Designing an antibody against the sulfur carrier protein ThiS

This site on Helicobacter ThiS poses a mixed chemical problem: a binder has to cover exposed hydrophobic side chains while accommodating the charges and backbone groups that lie among them. All structures and binding changes described here are computational predictions, not experimental observations.

The target sequence: MELIINGEIKTFSNNISISNLLKELSIEERVVAISLNLDIVKKELWDQTILKDNDRLELLQFMSGG

The starting antibody Fv: VH: QVQLVQSGAEVKKPGASVKVSCKAFGYTFTKYLIHWVRQAPGQGLEWVGWIILKYDVTNYAQKFQGRVTMTRDTSISTAYMELSRLRSDDTAVYYCARQPLNKEPEIIWGQGTMVTVSS VL: DIQMTQSPSSVSASVGDRVTIACRASESVSKYLNWYQQRPGKAPQLLIYAASSLQSGVPSRFSGSGSGTDFTLTINSLQPEDFATYYCQQDLESLWTFGGGTKLEIK

Predicted complex (target, then binder):
Amino acid sequence: MELIINGEIKTFSNNISISNLLKELSIEERVVAISLNLDIVKKELWDQTILKDNDRLELLQFMSGG
Amino acid sequence: QVQLVQSGAEVKKPGASVKVSCKAFGYTFTKYLIHWVRQAPGQGLEWVGWIILKYDVTNYAQKFQGRVTMTRDTSISTAYMELSRLRSDDTAVYYCARQPLNKEPEIIWGQGTMVTVSS
Amino acid sequence: DIQMTQSPSSVSASVGDRVTIACRASESVSKYLNWYQQRPGKAPQLLIYAASSLQSGVPSRFSGSGSGTDFTLTINSLQPEDFATYYCQQDLESLWTFGGGTKLEIK
């Protein structure tokens, strides 16, 4: 399935949760907030929120170089 | 020029509340996160929490949970921190600091607001 | 919660000296360790992020190293304007935790 993440289209397995998406992107410990289709998803719901084809996510994180 | 300007000094009695403001200039207010950090006289820095301005999402340090409320008014580019049930060890300079999200860090600090709590 | 311990709490040094300040985290913060400088009466300013990356405009005499739990800030060839207090700060997992600070006094 395709997801729009921070304005970019990326492809993932069907029925992936938000938590598993963050693990695949290796950013789980840096993300401070997630918007799914313009609605904030609280952290306690990330494990249970299953993404659908063409869902739009804004992942907000602390960035570091290095 | 990018700048954060905070409200003036406050003197409060124990049990009262204080609300400190932090007004942003020279950038798009809602694209950032605001931290609040305090420093008691002669002491180190202590993180109070943050607010994500776009979504009005907050995260508070455990020590302040239940006593602190962070808000914002996007129409006047201003963030607020309110601390309730004040006690003498809340006497400190309170700073706001701007953090970019999804970009390399560039932290801009307000000038600080002295809050004095005395009986 | 992750706790940050700095040492020493203060140091006196002369212009031209090399100074090293240590920071230890109670559990691993990976590379997510920042250093701040605070001059008397002023707000803190970011010097180093991600353990070793210099912020734009910071002189090259400042350097940072470490990962996991043990970190150092080094100032080579100390200058008069380096009189300040230095704080380490972790920013892992969506929050900030500061060390207790190290006051640098220049003779």
């Amino acid at each position: 399935m395709e997801l729009i993440i921070n304005g970019e289209i990326k492809t993932f397995s069907n029925n992936i949760s938000i938590s598993n998406l963050l693990k695949e992107l290796s950013i789980e410990e840096r993300v401070v907030a997630i918007s799914l289709n313009l609605d904030i998803v609280k952290k306690e719901l990330w494990d249970q929120t299953i993404l659908k084809d063409n869902d739009r996510l804004e992942l907000l994180q602390f960035m570091s170089g290095g | 020029q990018v700048q954060l300007v905070q409200s003036g000094a406050e003197v409060k009695k124990p049990g009262a509340s204080v609300k400190v403001s932090c007004k942003a200039f020279g950038y798009t207010f809602t694209k950032y996160l605001i931290h609040w950090v305090r420093q008691a006289p002669g002491q180190g820095l202590e993180w109070v929490g943050w607010i994500i301005l776009k979504y009005d999402v907050t995260n508070y340090a455990q020590k302040f949970q239940g006593r602190v409320t962070m808000t914002r008014d996007t129409s006047i580019s201003t963030a607020y921190m309110e601390l309730s049930r004040l006690r003498s060890d809340d006497t400190a300079v309170y700073y706001c600091a701007r953090q970019p999200l999804n970009k390399e860090p560039e932290i801009i600090w307000g000038q600080g607001t002295m809050v004095t709590v005395s009986s | 919660d992750i706790q940050m311990t700095q040492s020493p709490s203060s140091v006196s040094a002369s212009v031209g000296d090399r100074v090293t300040i240590a920071c230890r985290a109670s559990e691993s913060v990976s590379k997510y360790l920042n250093w701040y400088q605070q001059r008397p009466g002023k707000a803190p300013q970011l010097l180093i992020y991600a353990a070793s990356s210099l912020q734009s405009g910071v002189p090259s005499r400042f350097s940072g190293s470490g990962s996991g739990t043990d970190f150092t800030l080094t100032i080579n060839s100390l200058q008069p304007e380096d009189f300040a207090t230095y704080y380490c700060q972790q920013d892992l997992e969506s929050l900030w935790t500061f060390g207790g600070g190290t006051k640098l006094e220049i003779k």

Numbering runs sequentially along each chain, without an antibody scheme. Binder residues carry VH or VL, and all others belong to ThiS.

At the start, the second VH loop lies across the target's strands, around V32, S35, E58 and L60. The third follows the stretch from L59 through F62 to the tail at G65. VL meets that tail too, along with the oppositely charged helical pair E29 and R30.

With VH Q99→G and VL L92→Y, the mutant is predicted to perform like the starting design. Glycine gives up the contact with F62, while the tyrosine rests against E29 as the leucine did. F62 also loses VH L33 and VH L101 but picks up VH H35 and VH W50, and VH P100 gains a backbone hydrogen bond to M63. These exchanges may cancel out, and neither substitution is kept.

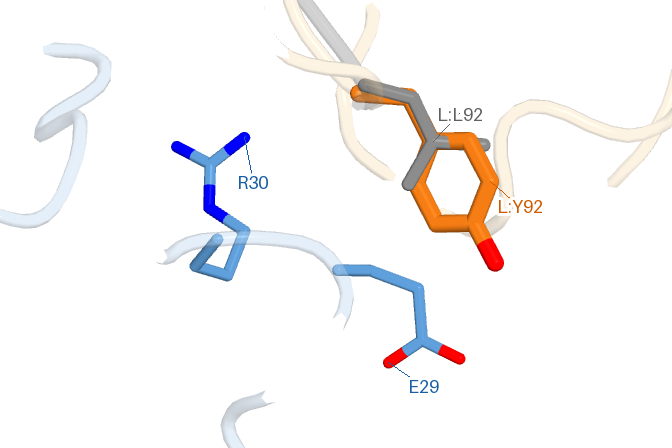
VL L92→Y, with the old side chain in gray, the new one in orange, and target residues E29 and R30 in blue. Only one of the repeated predictions is pictured each time, with dashes for its possible hydrogen bonds; the text counts only contacts that most of the models share.

VH E104→P with VL E93→R renders the binder more potent in the prediction. The proline gives up a hydrogen bond to the G65 backbone and only grazes the tail. The VL glutamate met E29 backbone to backbone, whereas the arginine forms a salt bridge with it. Removing an acid beside an acid makes chemical sense, though a stiffer VH loop could also be responsible. Both substitutions are carried forward.

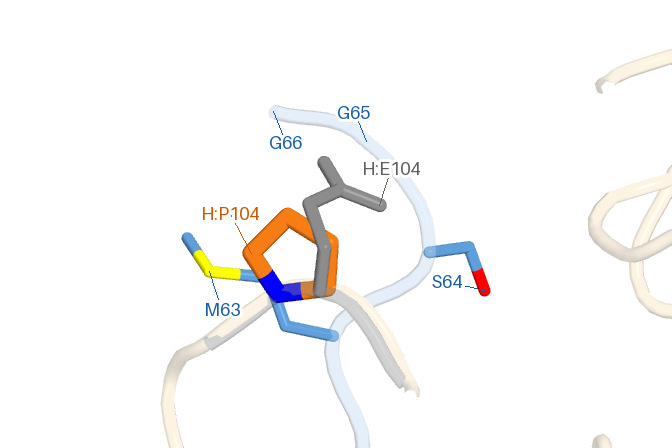
VH E104→P beside target residues M63, S64, G65 and G66.

VH I52→V with VH K103→T likely makes a better binder, by the model's estimate. The smaller valine keeps V32 and adds A33, while the threonine, like the lysine, just brushes M63. VH L33 and VH L101 now reach V32, and VH H35 reaches F62, although VH V57 leaves I40. The hydrophobic surfaces seem to fit more closely, and this becomes the best design so far.

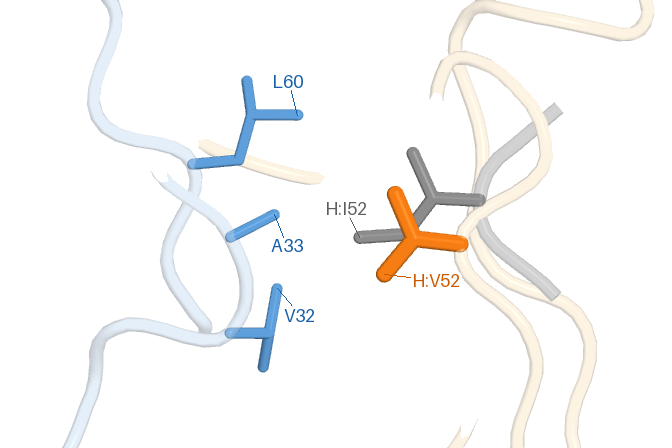
VH I52→V with target residues V32, A33 and L60.

Given VL D91→R and VL S94→G, the model expects greatly diminished binding. The aspartate held R30 through a salt bridge and a backbone hydrogen bond, and also lay against F62. Arginine loses R30, plausibly through repulsion. Glycine meanwhile surrenders the serine's backbone bond to E29 and most of its contact with F62, so either change could contribute. Both are dropped.

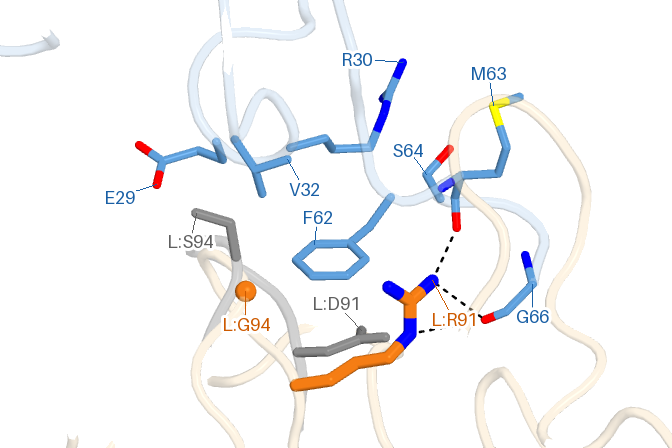
VL D91→R and VL S94→G among target residues E29, R30, V32, F62, M63, S64 and G66.

The mutant with VL D91→W and VL L92→H is predicted to underperform the best design so far and is set aside. Tryptophan spreads over R30, F62, M63 and S64 but cannot form the salt bridge. Histidine hydrogen-bonds to E29, but the leucine's backbone bond to R30 disappears. Broader coverage apparently fails to repay the polar losses, even with VL Y32 now hydrogen-bonding to R30.

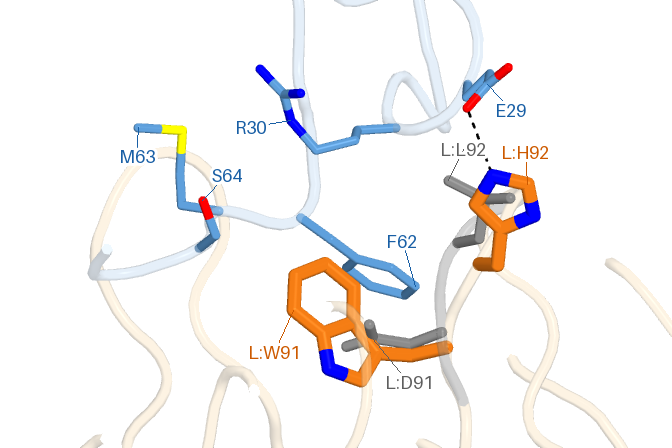
VL D91→W and VL L92→H with target residues E29, R30, F62, M63 and S64.

VL V29→I with VL R93→E leaves predicted potency about where it was, and neither is kept. Neither valine nor isoleucine makes a lasting target contact, and the restored glutamate loses the salt bridge to E29. That bridge therefore seems dispensable here, hinting that VH P104 mattered in the earlier gain, although no mutant isolates it.

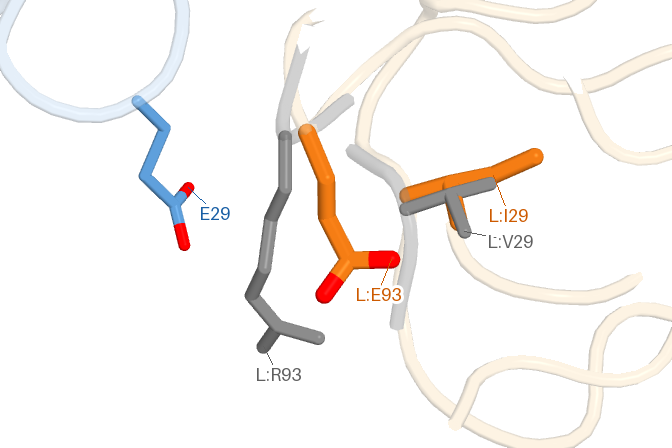
VL R93→E and VL V29→I, shown with target residue E29.

VH W50→K with VL Y32→V gives what is predicted to be a far poorer binder, and the pair is discarded. The tryptophan covered target V32, and the tyrosine lay against R30 and S64. The model cannot place this mutant reliably, so its contacts are unknown. Presumably a charged lysine and a short valine are poor replacements for those broad aromatic surfaces.

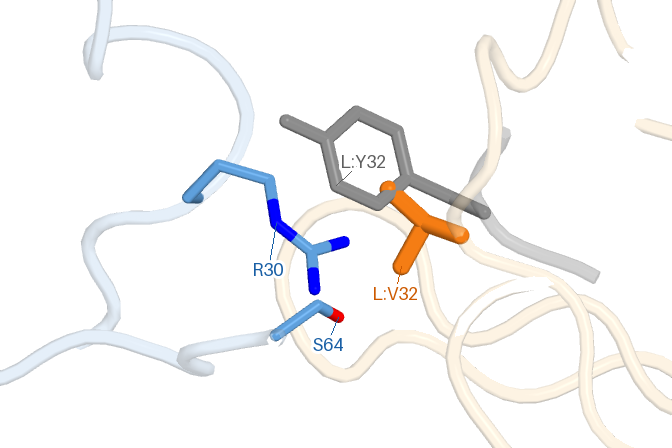
VL Y32→V, laid onto the earlier design's pose, with target residues R30 and S64.

Given VH N102→V and VH T103→W, expected binding falls sharply. The asparagine hydrogen-bonded to the backbone of L59 and Q61, paired its own backbone with Q61, and touched L60. Valine has no side-chain amide and keeps none of this. The tryptophan gains M63, G65 and G66, but contact with the tail apparently cannot replace a hold on the strand. Neither is retained.

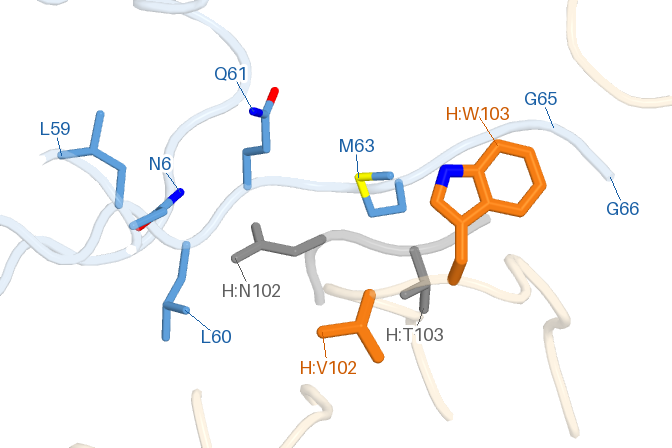
VH N102→V and VH T103→W with target residues N6, L59, L60, Q61, M63, G65 and G66.

With VH Q99→E and VH N102→E, the binder is computed to fall far short of the best design so far. VH E99 still touches F62, but VH E102 leaves the strand and merely skims M63. Glutamate is longer than asparagine and its carboxylate cannot donate a hydrogen bond, which may explain the mismatch. VH L101 also loses V32 and F62, and the pair is dropped.

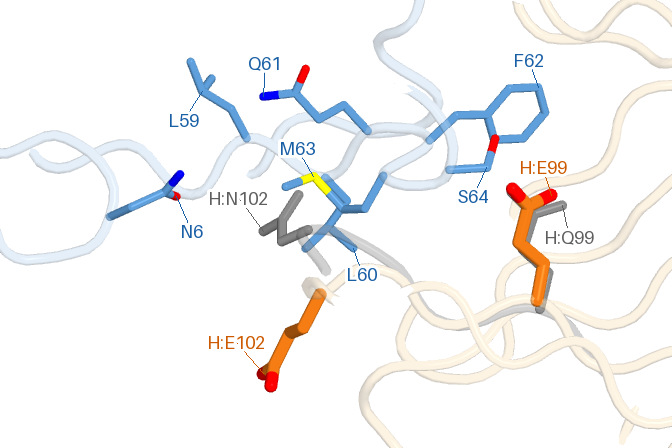
VH N102→E and VH Q99→E beside target residues N6 and L59 through S64.

VL Y32→T with VL D91→R renders the binder much less potent in the model, and both are rejected. The mutant removes the ring lying against R30 and S64 and reverses the charge that paired with R30. No dependable binding arrangement emerges, so damage around R30 is only an inference, though it agrees with the other replacements of VL D91.

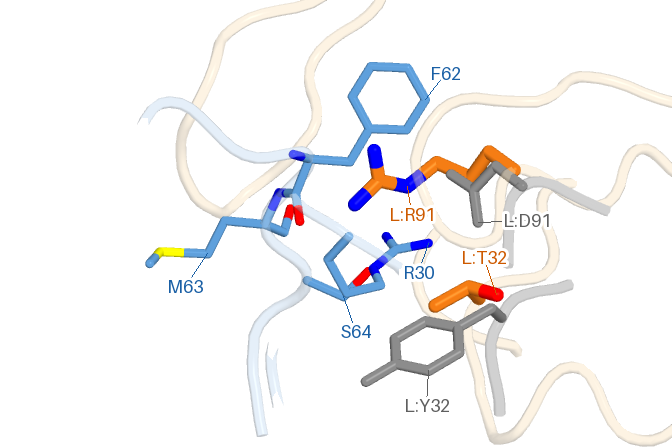
VL D91→R and VL Y32→T, overlaid on the earlier design's pose, with target residues R30, F62, M63 and S64.

VL L92→R with VL S94→T is likely, by prediction, to bind better than the best design so far. Arginine turns simple contact with E29 into a salt bridge and preserves the backbone bond to R30. Threonine loses the serine's backbone bond to E29 but, with its extra methyl group, touches R30 and V32 as well as F62. Charge pairing and fuller packing may both help, and both substitutions are carried forward.

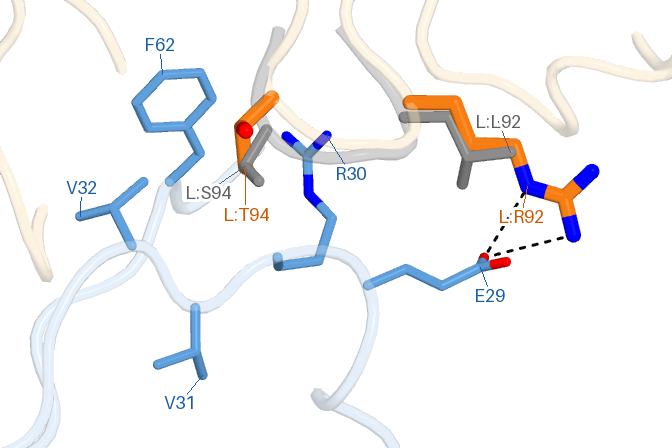
VL S94→T and VL L92→R with target residues E29, R30, V31, V32 and F62.

Given VH H35→Y and VH V52→M, the model expects much weaker binding. The tyrosine loses the histidine's contact with F62, and the methionine keeps V32 while trading A33 for L60. VH Q99 and VL D91 also come away from F62, suggesting that added bulk disturbs the fit around that ring. Neither is adopted.

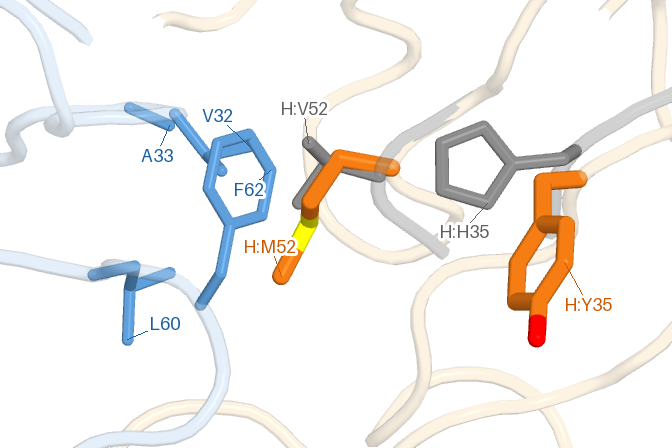
VH V52→M and VH H35→Y with target residues V32, A33, L60 and F62.

The mutant with VH N102→G and VH P104→E is predicted to underperform by a wide margin and is discarded. Glycine loses the hydrogen bonds to L59 and Q61, and glutamate abandons G65, against which the proline had settled. A new backbone bond from VH P100 to M63 does not make up the difference. Both changes probably loosen the loop as well.

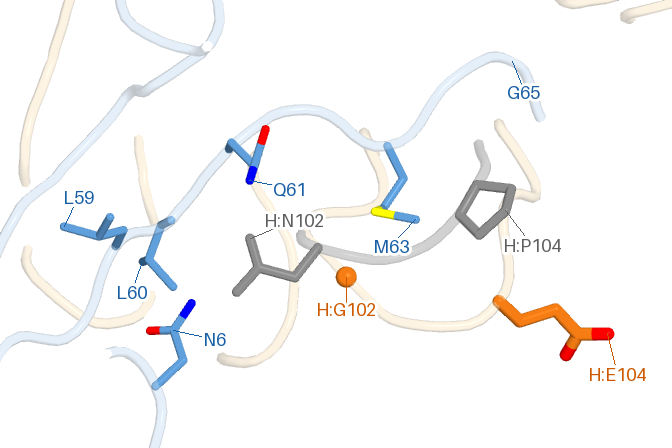
VH N102→G and VH P104→E with target residues N6, L59, L60, Q61, M63 and G65.

VH Y55→N with VH P104→D makes the binder far less potent, as modelled. The tyrosine hydrogen-bonded to S35 and E58 while its ring covered I40 and L60, a good match for a partly polar surface. The shorter asparagine retains only I40, and the neighboring salt bridge from VH K54 to E58 breaks. The aspartate also loses G65, so the cost cannot be assigned to one position. Neither is kept.

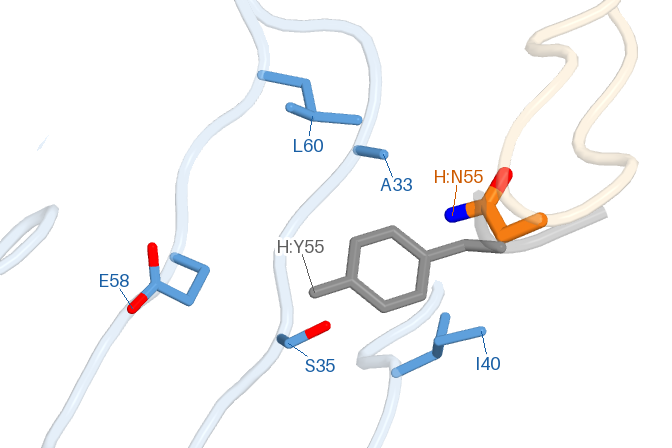
VH Y55→N with target residues A33, S35, I40, E58 and L60.

VH P100→T with VH N102→V yields a much poorer predicted binder and is set aside. The proline had only a glancing contact with Q61, and the threonine has no steady partner. Valine again forfeits the bonds to L59 and Q61, the likelier cause, although removing a proline could also reshape the loop.

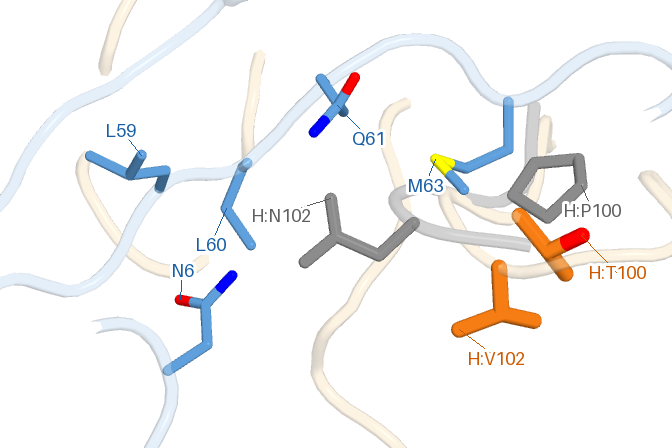
VH N102→V and VH P100→T with target residues N6, L59, L60, Q61 and M63.

Given VH N102→G and VL T94→S, binding is expected to be greatly diminished, and neither is carried forward. Glycine keeps the backbone pairing with Q61 this time, but the side-chain bonds are gone. Serine hydrogen-bonds to the backbone of E29 and R30 and stays on F62, while losing V32. Backbone pairing alone seems insufficient at VH position 102, though the lost threonine methyl may share the cost.

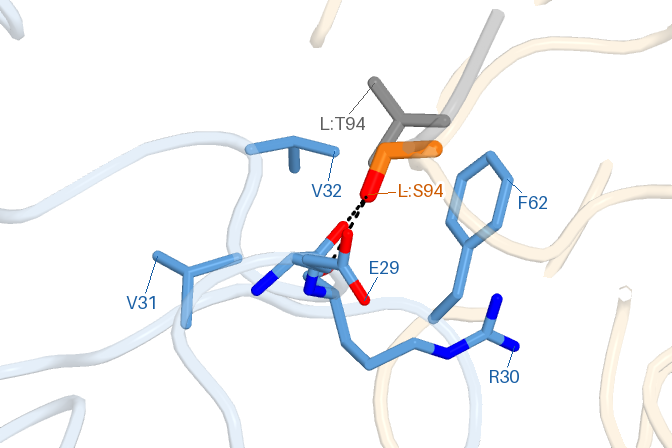
VL T94→S with target residues E29, R30, V31, V32 and F62.

The best design overall combines VH I52→V, VH K103→T and VH E104→P with VL L92→R, VL E93→R and VL S94→T. It is predicted to bind far better than the start, with a confidently modelled interface.

Its sequence: VH: QVQLVQSGAEVKKPGASVKVSCKAFGYTFTKYLIHWVRQAPGQGLEWVGWIVLKYDVTNYAQKFQGRVTMTRDTSISTAYMELSRLRSDDTAVYYCARQPLNTPPEIIWGQGTMVTVSS VL: DIQMTQSPSSVSASVGDRVTIACRASESVSKYLNWYQQRPGKAPQLLIYAASSLQSGVPSRFSGSGSGTDFTLTINSLQPEDFATYYCQQDRRTLWTFGGGTKLEIK

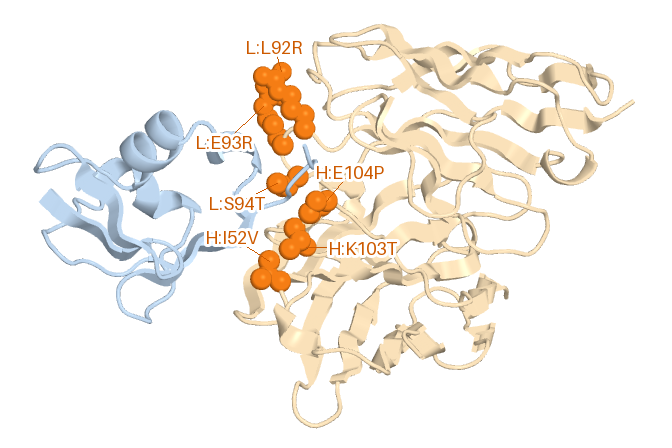
The whole final complex, with the target in pale blue, the binder in pale orange, and side chains that differ from the start as orange spheres.

The predictions favor a binder that surrounds the hydrophobic patch of V32, L60 and F62 and secures its edges with well-matched polar groups. On the patch, that means VH L33, VH H35, VH W50 and VH L101, with compact branched side chains at VH V52 and VL T94. At the edges, it means a short amide at VH N102 for the backbone of L59 and Q61, a hydroxyl-bearing ring at VH Y55 for S35 and E58, and an acid at VL D91 with an aromatic at VL Y32 for R30. Proline at VH position 104 and arginine at VL position 92, facing E29, accompany gains, while the charge at VL position 93 seems less important.

Because the substitutions come in pairs, these assignments are inferences, best supported for VH N102 and VL D91, where every mutant replacing them fares worse. The predictions argue against putting a positive charge opposite R30, removing the interface aromatics, adding bulk at VH positions 35 and 52 together, or trading the hydrogen bonds along the strand for more contact with the tail.